Engineer: The target is a bacterial HEPN domain-containing protein, with this sequence: MAGRMNTYAEFAENDYKFFRQSYDSGNKGSALAALGQSICERYLKHIISECAHPENESEAVSKESVLRTHSLRRLMRYISGDMGIDIPDETESALDRIDGFYFTTRYPGDDSFIPTERDIDRADKAVHLCRDFVFQTMSEIEQK

The starting minibinder is: LRDELDNIDDLSPEQRAALAEKYRAMSAAEIREAAKSYVGNESLQAYVENLSDSKLLQFRDDVVAEFEGKPLSQ

This is the structural model for those sequences.
Amino acid sequence: MAGRMNTYAEFAENDYKFFRQSYDSGNKGSALAALGQSICERYLKHIISECAHPENESEAVSKESVLRTHSLRRLMRYISGDMGIDIPDETESALDRIDGFYFTTRYPGDDSFIPTERDIDRADKAVHLCRDFVFQTMSEIEQK
Amino acid sequence: LRDELDNIDDLSPEQRAALAEKYRAMSAAEIREAAKSYVGNESLQAYVENLSDSKLLQFRDDVVAEFEGKPLSQ
């Protein structure tokens, strides 16, 4: 049912609230870069998890594989290509710009990652656009 | 790397296996350059430039796992 989520989108919404509190209060801490990507990964995975319906084992393996990725670009390609769901150009561009921030949590280096303020602003823009895209997409699918 | 991963679900099993072997054969230095190109962002390129060889080889193994359709490494 629309608005009742206990999977990827519910987790994304919880982290979105924390992102909003920090960003809107002027706290552009380095953790927001990786958090922003994580939020977007979960929103995109929600579309895939709920709406991709494999018809054979090969397609089922592909869906499981893409749900394990951290690549926003791979997630977008699966949604626009395999699922045929158009992603607005502005949303795709915003997600491209932040793809890769997951490196700082998955491959921690000796030095802390020091994003620019612009990097954090890009994460904020991507989080907004991704969330709007996913809610719009889920609404359109549920109207059918 | 980026284009290959973006289109991974359109690749044949033979193409995926060839790409898995291509990346498996990369040295830490080679995968560092691939990762720098993959992330695209200047702040992240600087971060990747300073990653240890061990972390870059972990990234290589994750790339290989993605082409093989396997779970990512820990």
């Amino acid at each position: 049912m629309a608005g009742r989520m206990n999977t990827y989108a519910e987790f994304a919404e919880n982290d979105y609230k924390f992102f909003r509190q920090s960003y809107d209060s002027g706290n552009k801490g380095s953790a927001l870069a990786a958090l922003g990507q994580s939020i977007c990964e979960r929103y995109l995975k929600h579309i895939i998890s709920e709406c991709a319906h494999p018809e054979n084992e090969s397609e089922a393996v592909s869906k499981e594989s893409v749900l394990r990725t951290h690549s926003l670009r791979r997630l977008m390609r699966y949604i626009s290509g395999d699922m045929g769901i158009d992603i607005p150009d502005e949303t795709e561009s915003a997600l491209d710009r932040i793809d890769g921030f997951y490196f700082t949590t998955r491959y921690p280096g000796d030095d802390s990652f020091i994003p620019t303020e612009r990097d954090i602003d890009r994460a904020d823009k991507a989080v907004h656009l991704c969330r709007d895209f996913v809610f719009q997409t889920m609404s359109e699918i549920e109207q059918k | 790397l980026r284009d290959e991963l973006d289109n991974i679900d359109d690749l044949s099993p033979e193409q995926r296996a060839a790409l898995a072997e291509k990346y498996r054969a990369m040295s830490a230095a080679e995968i560092r350059e691939a990762a720098k190109s993959y992330v695209g962002n200047e702040s992240l390129q600087a971060y990747v430039e300073n990653l240890s060889d061990s972390k870059l080889l972990q990234f290589r193994d994750d790339v290989v796992a993605e082409f093989e359709g396997k779970p990512l490494s820990q």

Analyst: All the structures and outcomes here are computed predictions, not measurements.

Engineer: Should the first trial's binder swaps, L5V, D6G and Q58S, go into the affinity-maturation round?

Analyst: Yes; predicted binding rises sharply, and this becomes the baseline. In the binder's first helix, Gly6 only grazes target Arg73, where Asp6 rested, while Val5 stays peripheral. In helix 5, Ser58 keeps the contact with target Tyr107. Binder Arg2 now engages target Asp96, and binder Asp3 forms a salt bridge with target Arg73, though some contacts with target Phe103 and Tyr107 disappear. Smaller side chains may let the first helix settle better, but no single swap can take the credit.

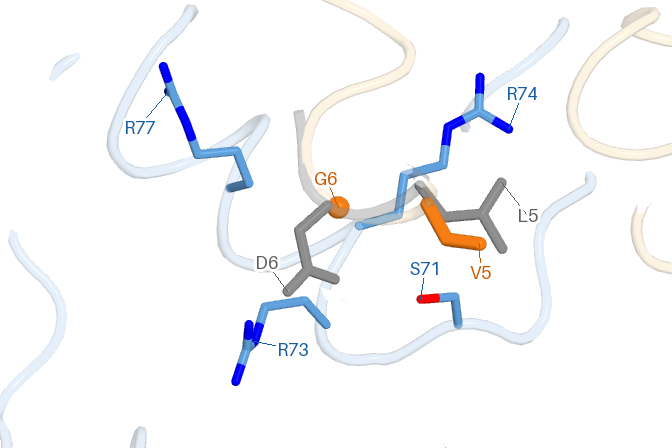
D6G and L5V near target Ser71, Arg73, Arg74 and Arg77, with old side chains gray, new ones orange and target residues blue. Throughout, dashed lines are the polar contacts of just the one model drawn; only those that persist from model to model count as bonds in the text.

Engineer: True or false: L51H would outperform the baseline.

Analyst: False; it is predicted to underperform badly. Binder Leu51, in a loop, only brushes target Asp111, yet with histidine the binder cannot be placed reliably. So faint a contact doesn't explain that.

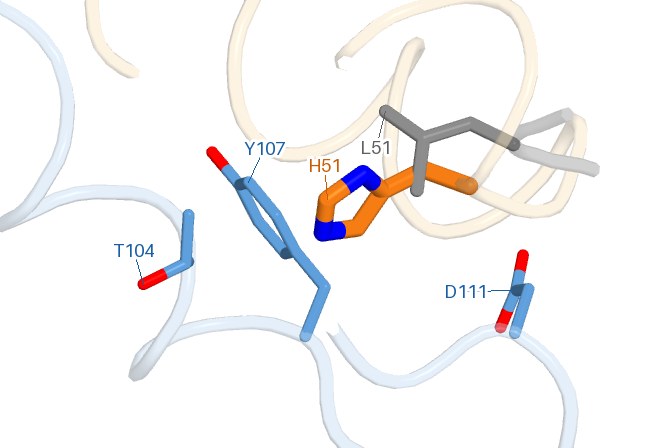
L51H overlaid on the baseline pose, near target Thr104, Tyr107 and Asp111.

Engineer: Gain, loss or no change from D10G, G40Y and Y47I?

Analyst: A large predicted loss. Gly10 removes a binder acid from beside target Asp82, but Tyr40 loses the backbone hydrogen bond that the loop glycine made with target Asp99. In binder helix 4, Tyr47 lay against target Thr104, Ser112 and Phe113; the smaller isoleucine reaches only Phe113. Either loss could outweigh any relief from repulsion.

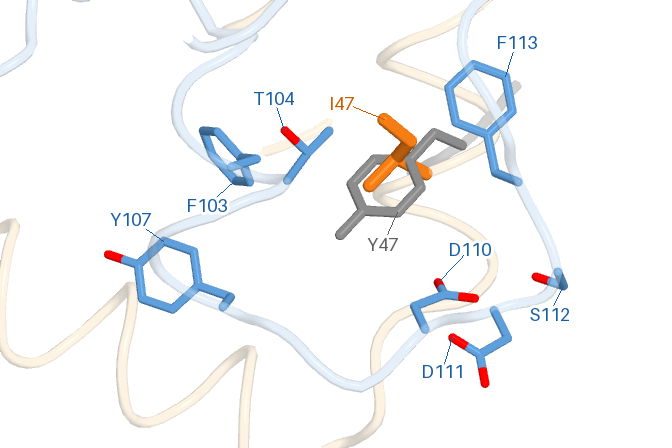
Y47I among target Phe103, Thr104, Tyr107, Ser112 and Phe113.

Engineer: Should I8D go forward?

Analyst: No; it seems to undermine modelled binding severely. Binder Ile8, in the first helix, rests against target Arg74. Aspartate keeps that contact and adds a salt bridge, but binder Asp9 loses its own bridge to Arg74, and binder Asp3 loses target Arg73. The new acid appears to displace existing pairings.

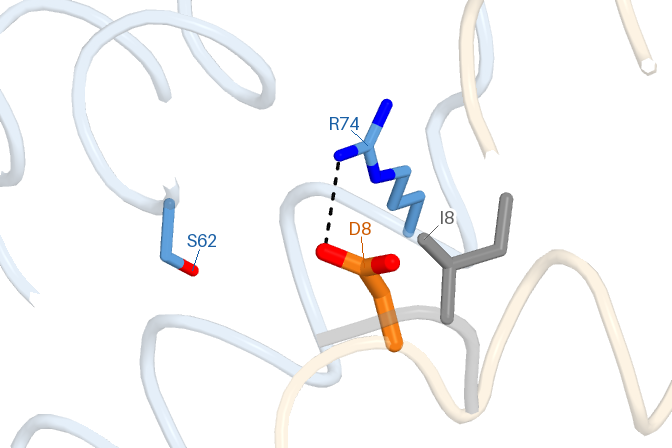
I8D beside target Ser62 and Arg74.

Engineer: True or false: L51G would bind better than the baseline.

Analyst: False; the prediction is far worse. Giving up the leucine and its light touch on target Asp111 leaves the binding arrangement uncertain. Since histidine also fares badly, binder Leu51 may support the binder's own shape between helices 4 and 5.

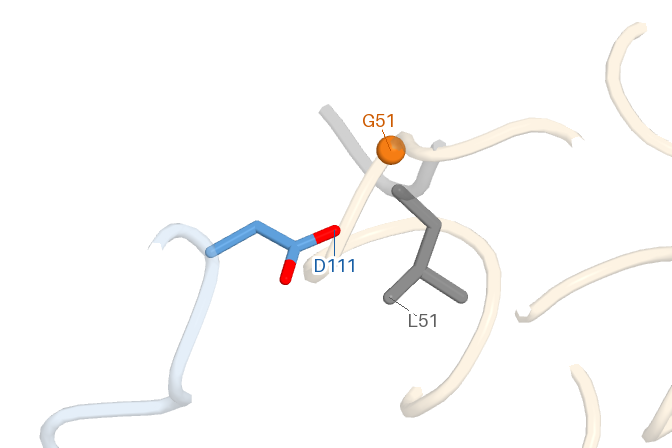
L51G overlaid on the baseline pose, near target Asp111.

Engineer: Gain, loss or no change from Y38E?

Analyst: A steep loss in predicted binding. Binder Tyr38, in helix 3, lies against target Phe103. Glutamate gives that up for a backbone hydrogen bond to target Arg73, and binder Arg2 loses target Asp96. A charged side chain is probably a poor substitute for a ring on this hydrophobic surface.

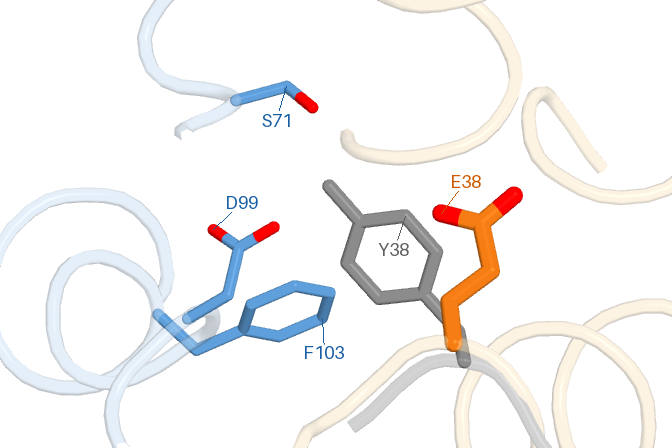
Y38E near target Ser71, Asp99 and Phe103.

Engineer: Is G40E one for affinity maturation?

Analyst: No; predicted binding falls, though more moderately. Binder Gly40's backbone bond to target Asp99 goes, and the glutamate sits near the like charge of target Asp96. Tyrosine also lost that bond, suggesting this loop needs glycine's small size or flexibility to approach closely.

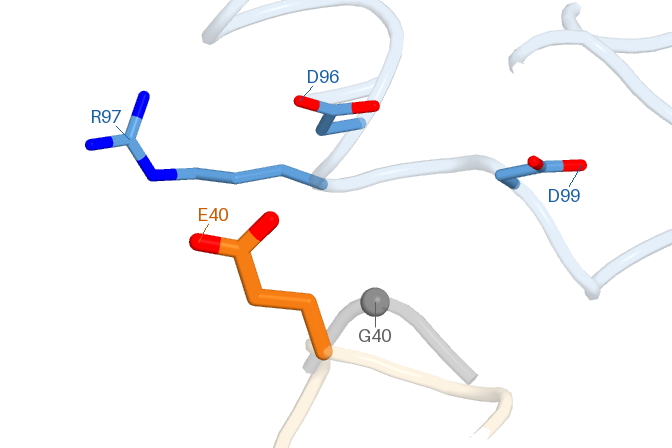
G40E near target Asp96, Arg97 and Asp99.

Engineer: True or false: F59E would beat the baseline.

Analyst: False; it is expected to bind far worse. Binder Phe59, in helix 5, sits against target Tyr107, and with glutamate no dependable complex emerges. The swap likely removes useful aromatic contact and puts a charge where it is costly to bury.

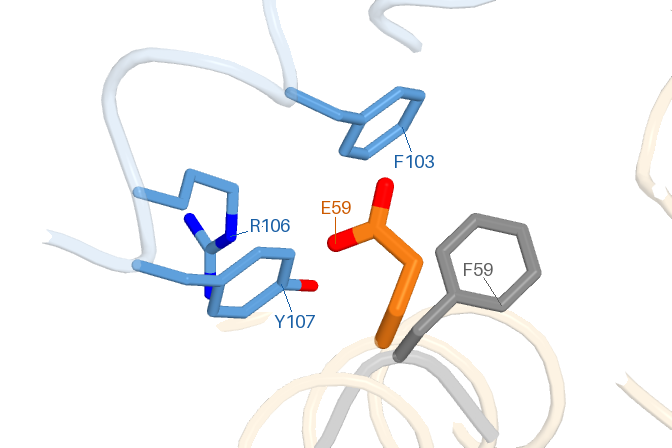
F59E overlaid on the baseline pose, near target Phe103, Arg106 and Tyr107.

Engineer: Gain, loss or no change from Y38W, L44Q and E66V?

Analyst: A heavy predicted loss, with the binder's position unresolved. The swaps enlarge the ring beside target Phe103, put a polar group where helix 4 meets target Gly100, Phe101 and Phe113, and remove the helix 5 acid that bonds to target Thr69 and Arg74. Any of these could be responsible.

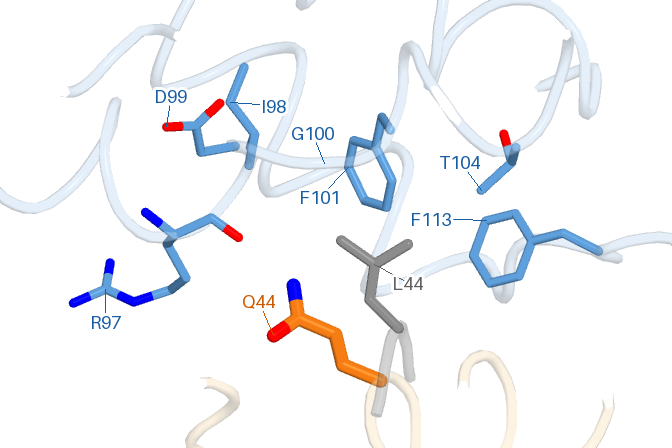
L44Q overlaid on the baseline pose, near target Gly100, Phe101, Thr104 and Phe113.

Engineer: Should R2A, S58I and E66H be carried forward?

Analyst: No; modelled binding drops sharply, and no clear placement remains. Alanine cannot reproduce binder Arg2's salt bridge with target Asp96, and histidine lacks binder Glu66's negative charge for target Arg74. Isoleucine also adds bulk beside target Tyr107. Their separate effects are unknown.

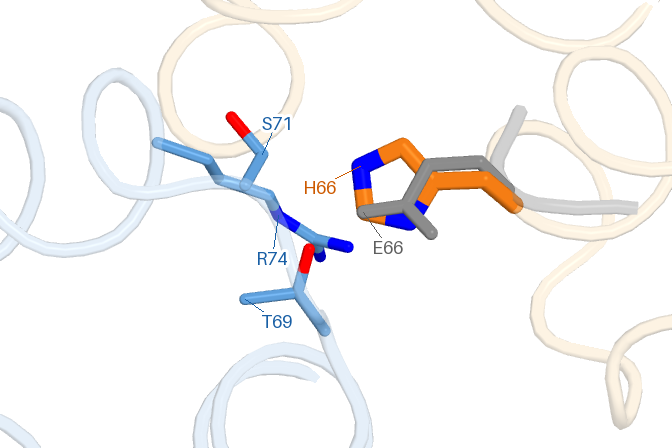
E66H overlaid on the baseline pose, near target Thr69, Ser71 and Arg74.

Engineer: True or false: R2H, K55F and F59E together would outperform the baseline.

Analyst: False; they are predicted to fall far short, with no trustworthy pose. Histidine is shorter and usually neutral, unlike the arginine serving target Asp96. Binder Lys55, in helix 5, bonded to the backbone of target Tyr107 and Pro108 and paired with target Asp111, which a phenylalanine side chain cannot do. But F59E is damaging alone, so the other swaps can't be judged.

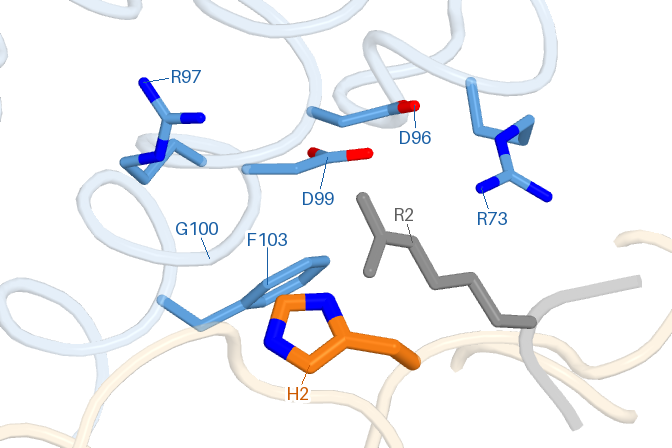
R2H overlaid on the baseline pose, near target Arg73, Asp96, Arg97 and Asp99.

Engineer: Gain, loss or no change from D9E, D10E and E66V?

Analyst: Loss, and the prediction is a large one. Binder Glu9 keeps the bridge to target Arg74 but leaves target Tyr78, while binder Glu10 makes no lasting contact. Binder Val66 loses the bonds to target Thr69 and Arg74, a plausible cause. New contacts with target Tyr102 and Phe103 don't compensate.

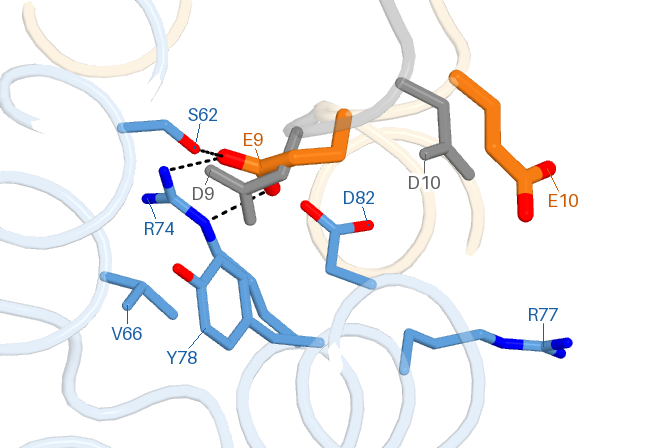
D9E and D10E near target Arg74, Arg77, Tyr78 and Asp82.

Engineer: Should S52K enter the maturation round?

Analyst: No; it seems to weaken predicted binding greatly. Binder Ser52, in a loop, makes a backbone hydrogen bond to target Asp111. Lysine loses it and merely skims target Asp110 and Asp111. Opposite charges nearby apparently don't replace a well-placed bond.

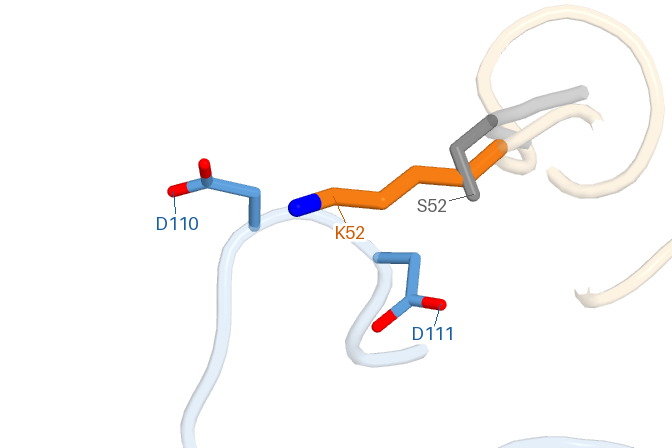
S52K beside target Asp110 and Asp111.

Engineer: True or false: L44I would bind better than the baseline.

Analyst: True; it is predicted to outperform it clearly, and it becomes the new baseline. Isoleucine touches the same target residues, Gly100, Phe101 and Phe113. Meanwhile, binder Ala35 regains target Phe103, and binder Tyr38 settles against target Tyr102 and hydrogen-bonds to it. Branching nearer the backbone may seat helix 3 better while keeping this spot hydrophobic.

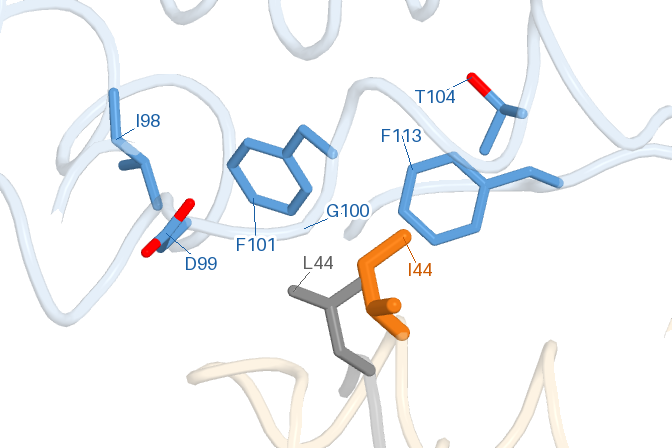
L44I among target Gly100, Phe101, Thr104 and Phe113.

Engineer: Gain, loss or no change from I44M, F59L and E66N?

Analyst: A large computed loss, leaving the pose in doubt. Flexible methionine replaces the branched residue at target Phe101, leucine removes the ring against target Phe103 and Tyr107, and asparagine removes the charge facing target Arg74. Each looks conservative, yet together they disturb separate parts of the interface.

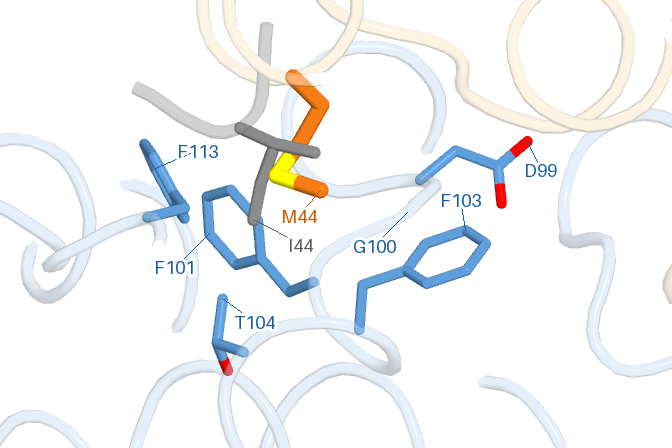
I44M near target Gly100, Phe101, Phe103 and Phe113.

Engineer: Should K55V, F59I and G69Y go forward?

Analyst: No; expected binding is much weaker, and the binder finds no convincing position. Binder Lys55 and Phe59 both touched target Tyr107, and their shorter replacements probably cover it less well. Tyrosine may also hinder the backbone bond from binder loop residue Gly69 to target Arg68. The blame can't be divided.

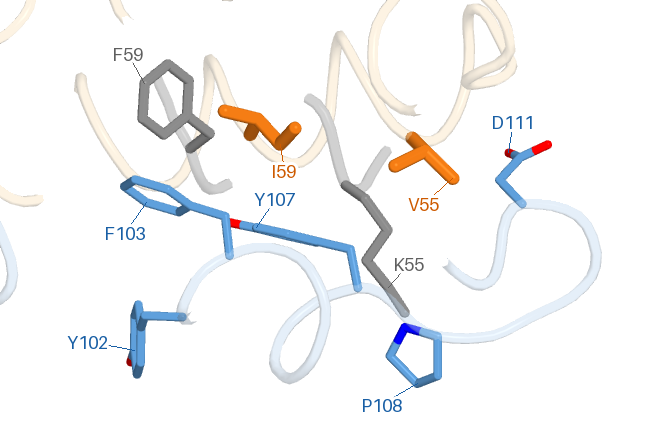
F59I and K55V near target Phe103, Tyr107, Pro108 and Asp111.

Engineer: True or false: G6W, N41D and F59L would improve on the baseline.

Analyst: False; the prediction is far worse, with no reliable placement. Binder Asn41, in a loop, touches target Phe101 and hydrogen-bonds to target Asp119 and the Arg97 backbone. Aspartate cannot donate those bonds and may repel Asp119. Tryptophan could crowd target Arg73, Arg74 and Arg77, and binder Phe59's ring is gone again. No swap is isolated.

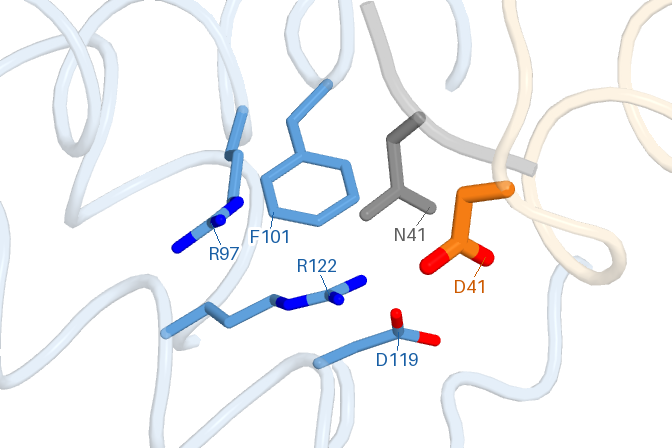
N41D overlaid on the baseline pose, near target Arg97, Phe101, Asp119 and Arg122.

Engineer: Gain, loss or no change from I8F?

Analyst: A clear but more moderate predicted loss. Phenylalanine still rests on target Arg74, but binder Glu66 lies less closely against that arginine, and binder Arg2 against target Asp96. Taken with the aspartate result, this suggests a compact, uncharged side chain fits best here.

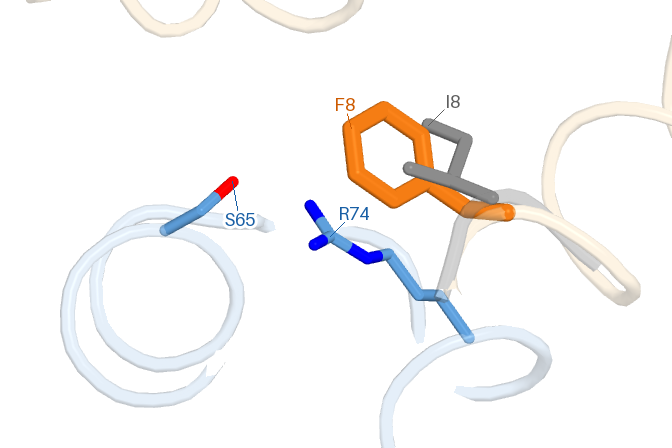
I8F beside target Ser65 and Arg74.

Engineer: Should E66T go into affinity maturation?

Analyst: No; it seems to undermine modelled binding badly. Threonine loses binder Glu66's hydrogen bond to target Thr69 and salt bridge with target Arg74, and binder Tyr38 and Tyr47 lose contact with target Phe103. This lone swap suggests that glutamate's reach and charge help position the whole binder, which fits the combined trials that replace it.

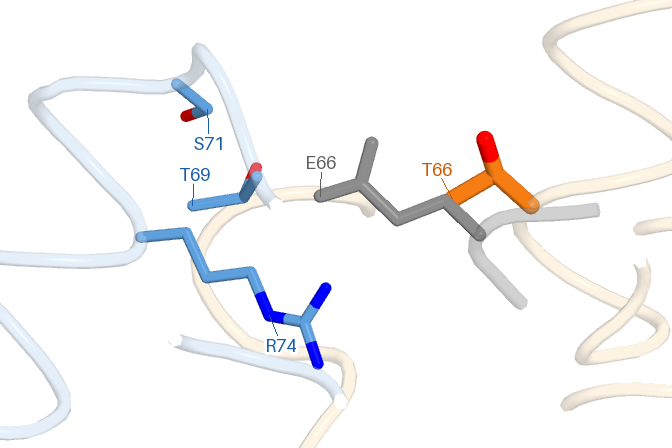
E66T near target Thr69, Ser71 and Arg74.

Engineer: Which design is best overall?

Analyst: The one carrying L5V, D6G, Q58S and L44I. It has a confidently modelled interface and is predicted to bind far better than the start. Its sequence is: LRDEVGNIDDLSPEQRAALAEKYRAMSAAEIREAAKSYVGNESIQAYVENLSDSKLLSFRDDVVAEFEGKPLSQ

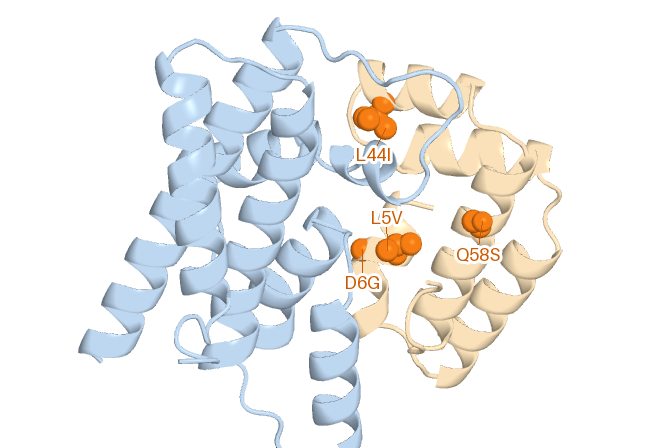
The final complex, with the target pale blue, the binder pale orange and the side chains changed from the start as orange spheres.

Engineer: What does this target want from a binder?

Analyst: The predictions favor hydrophobic cover for the target's aromatic stretch of Phe101, Tyr102, Phe103, Tyr107 and Phe113. On the binder, that means branched Ile44 and rings at Tyr38 and Phe59, and probably Tyr47, which is only changed alongside other swaps.

Around that patch, they favor precisely placed polar groups. Binder Glu66 serves target Thr69 and Arg74, with compact Ile8 against the same arginine. Binder Gly40 and Ser52 are worth keeping for backbone bonds, and Leu51 possibly for shape. Binder Arg2, Asp9, Asn41 and Lys55 make suitable contacts, though none is tested alone, and small residues at binder positions 5, 6 and 58 are favored only as a set.

The predictions argue against replacing the rings with acids, enlarging binder position 8 or 40, and shortening or neutralizing Glu66. They also discourage adding a charge simply because an opposite one is nearby, since it can cost bonds already in place.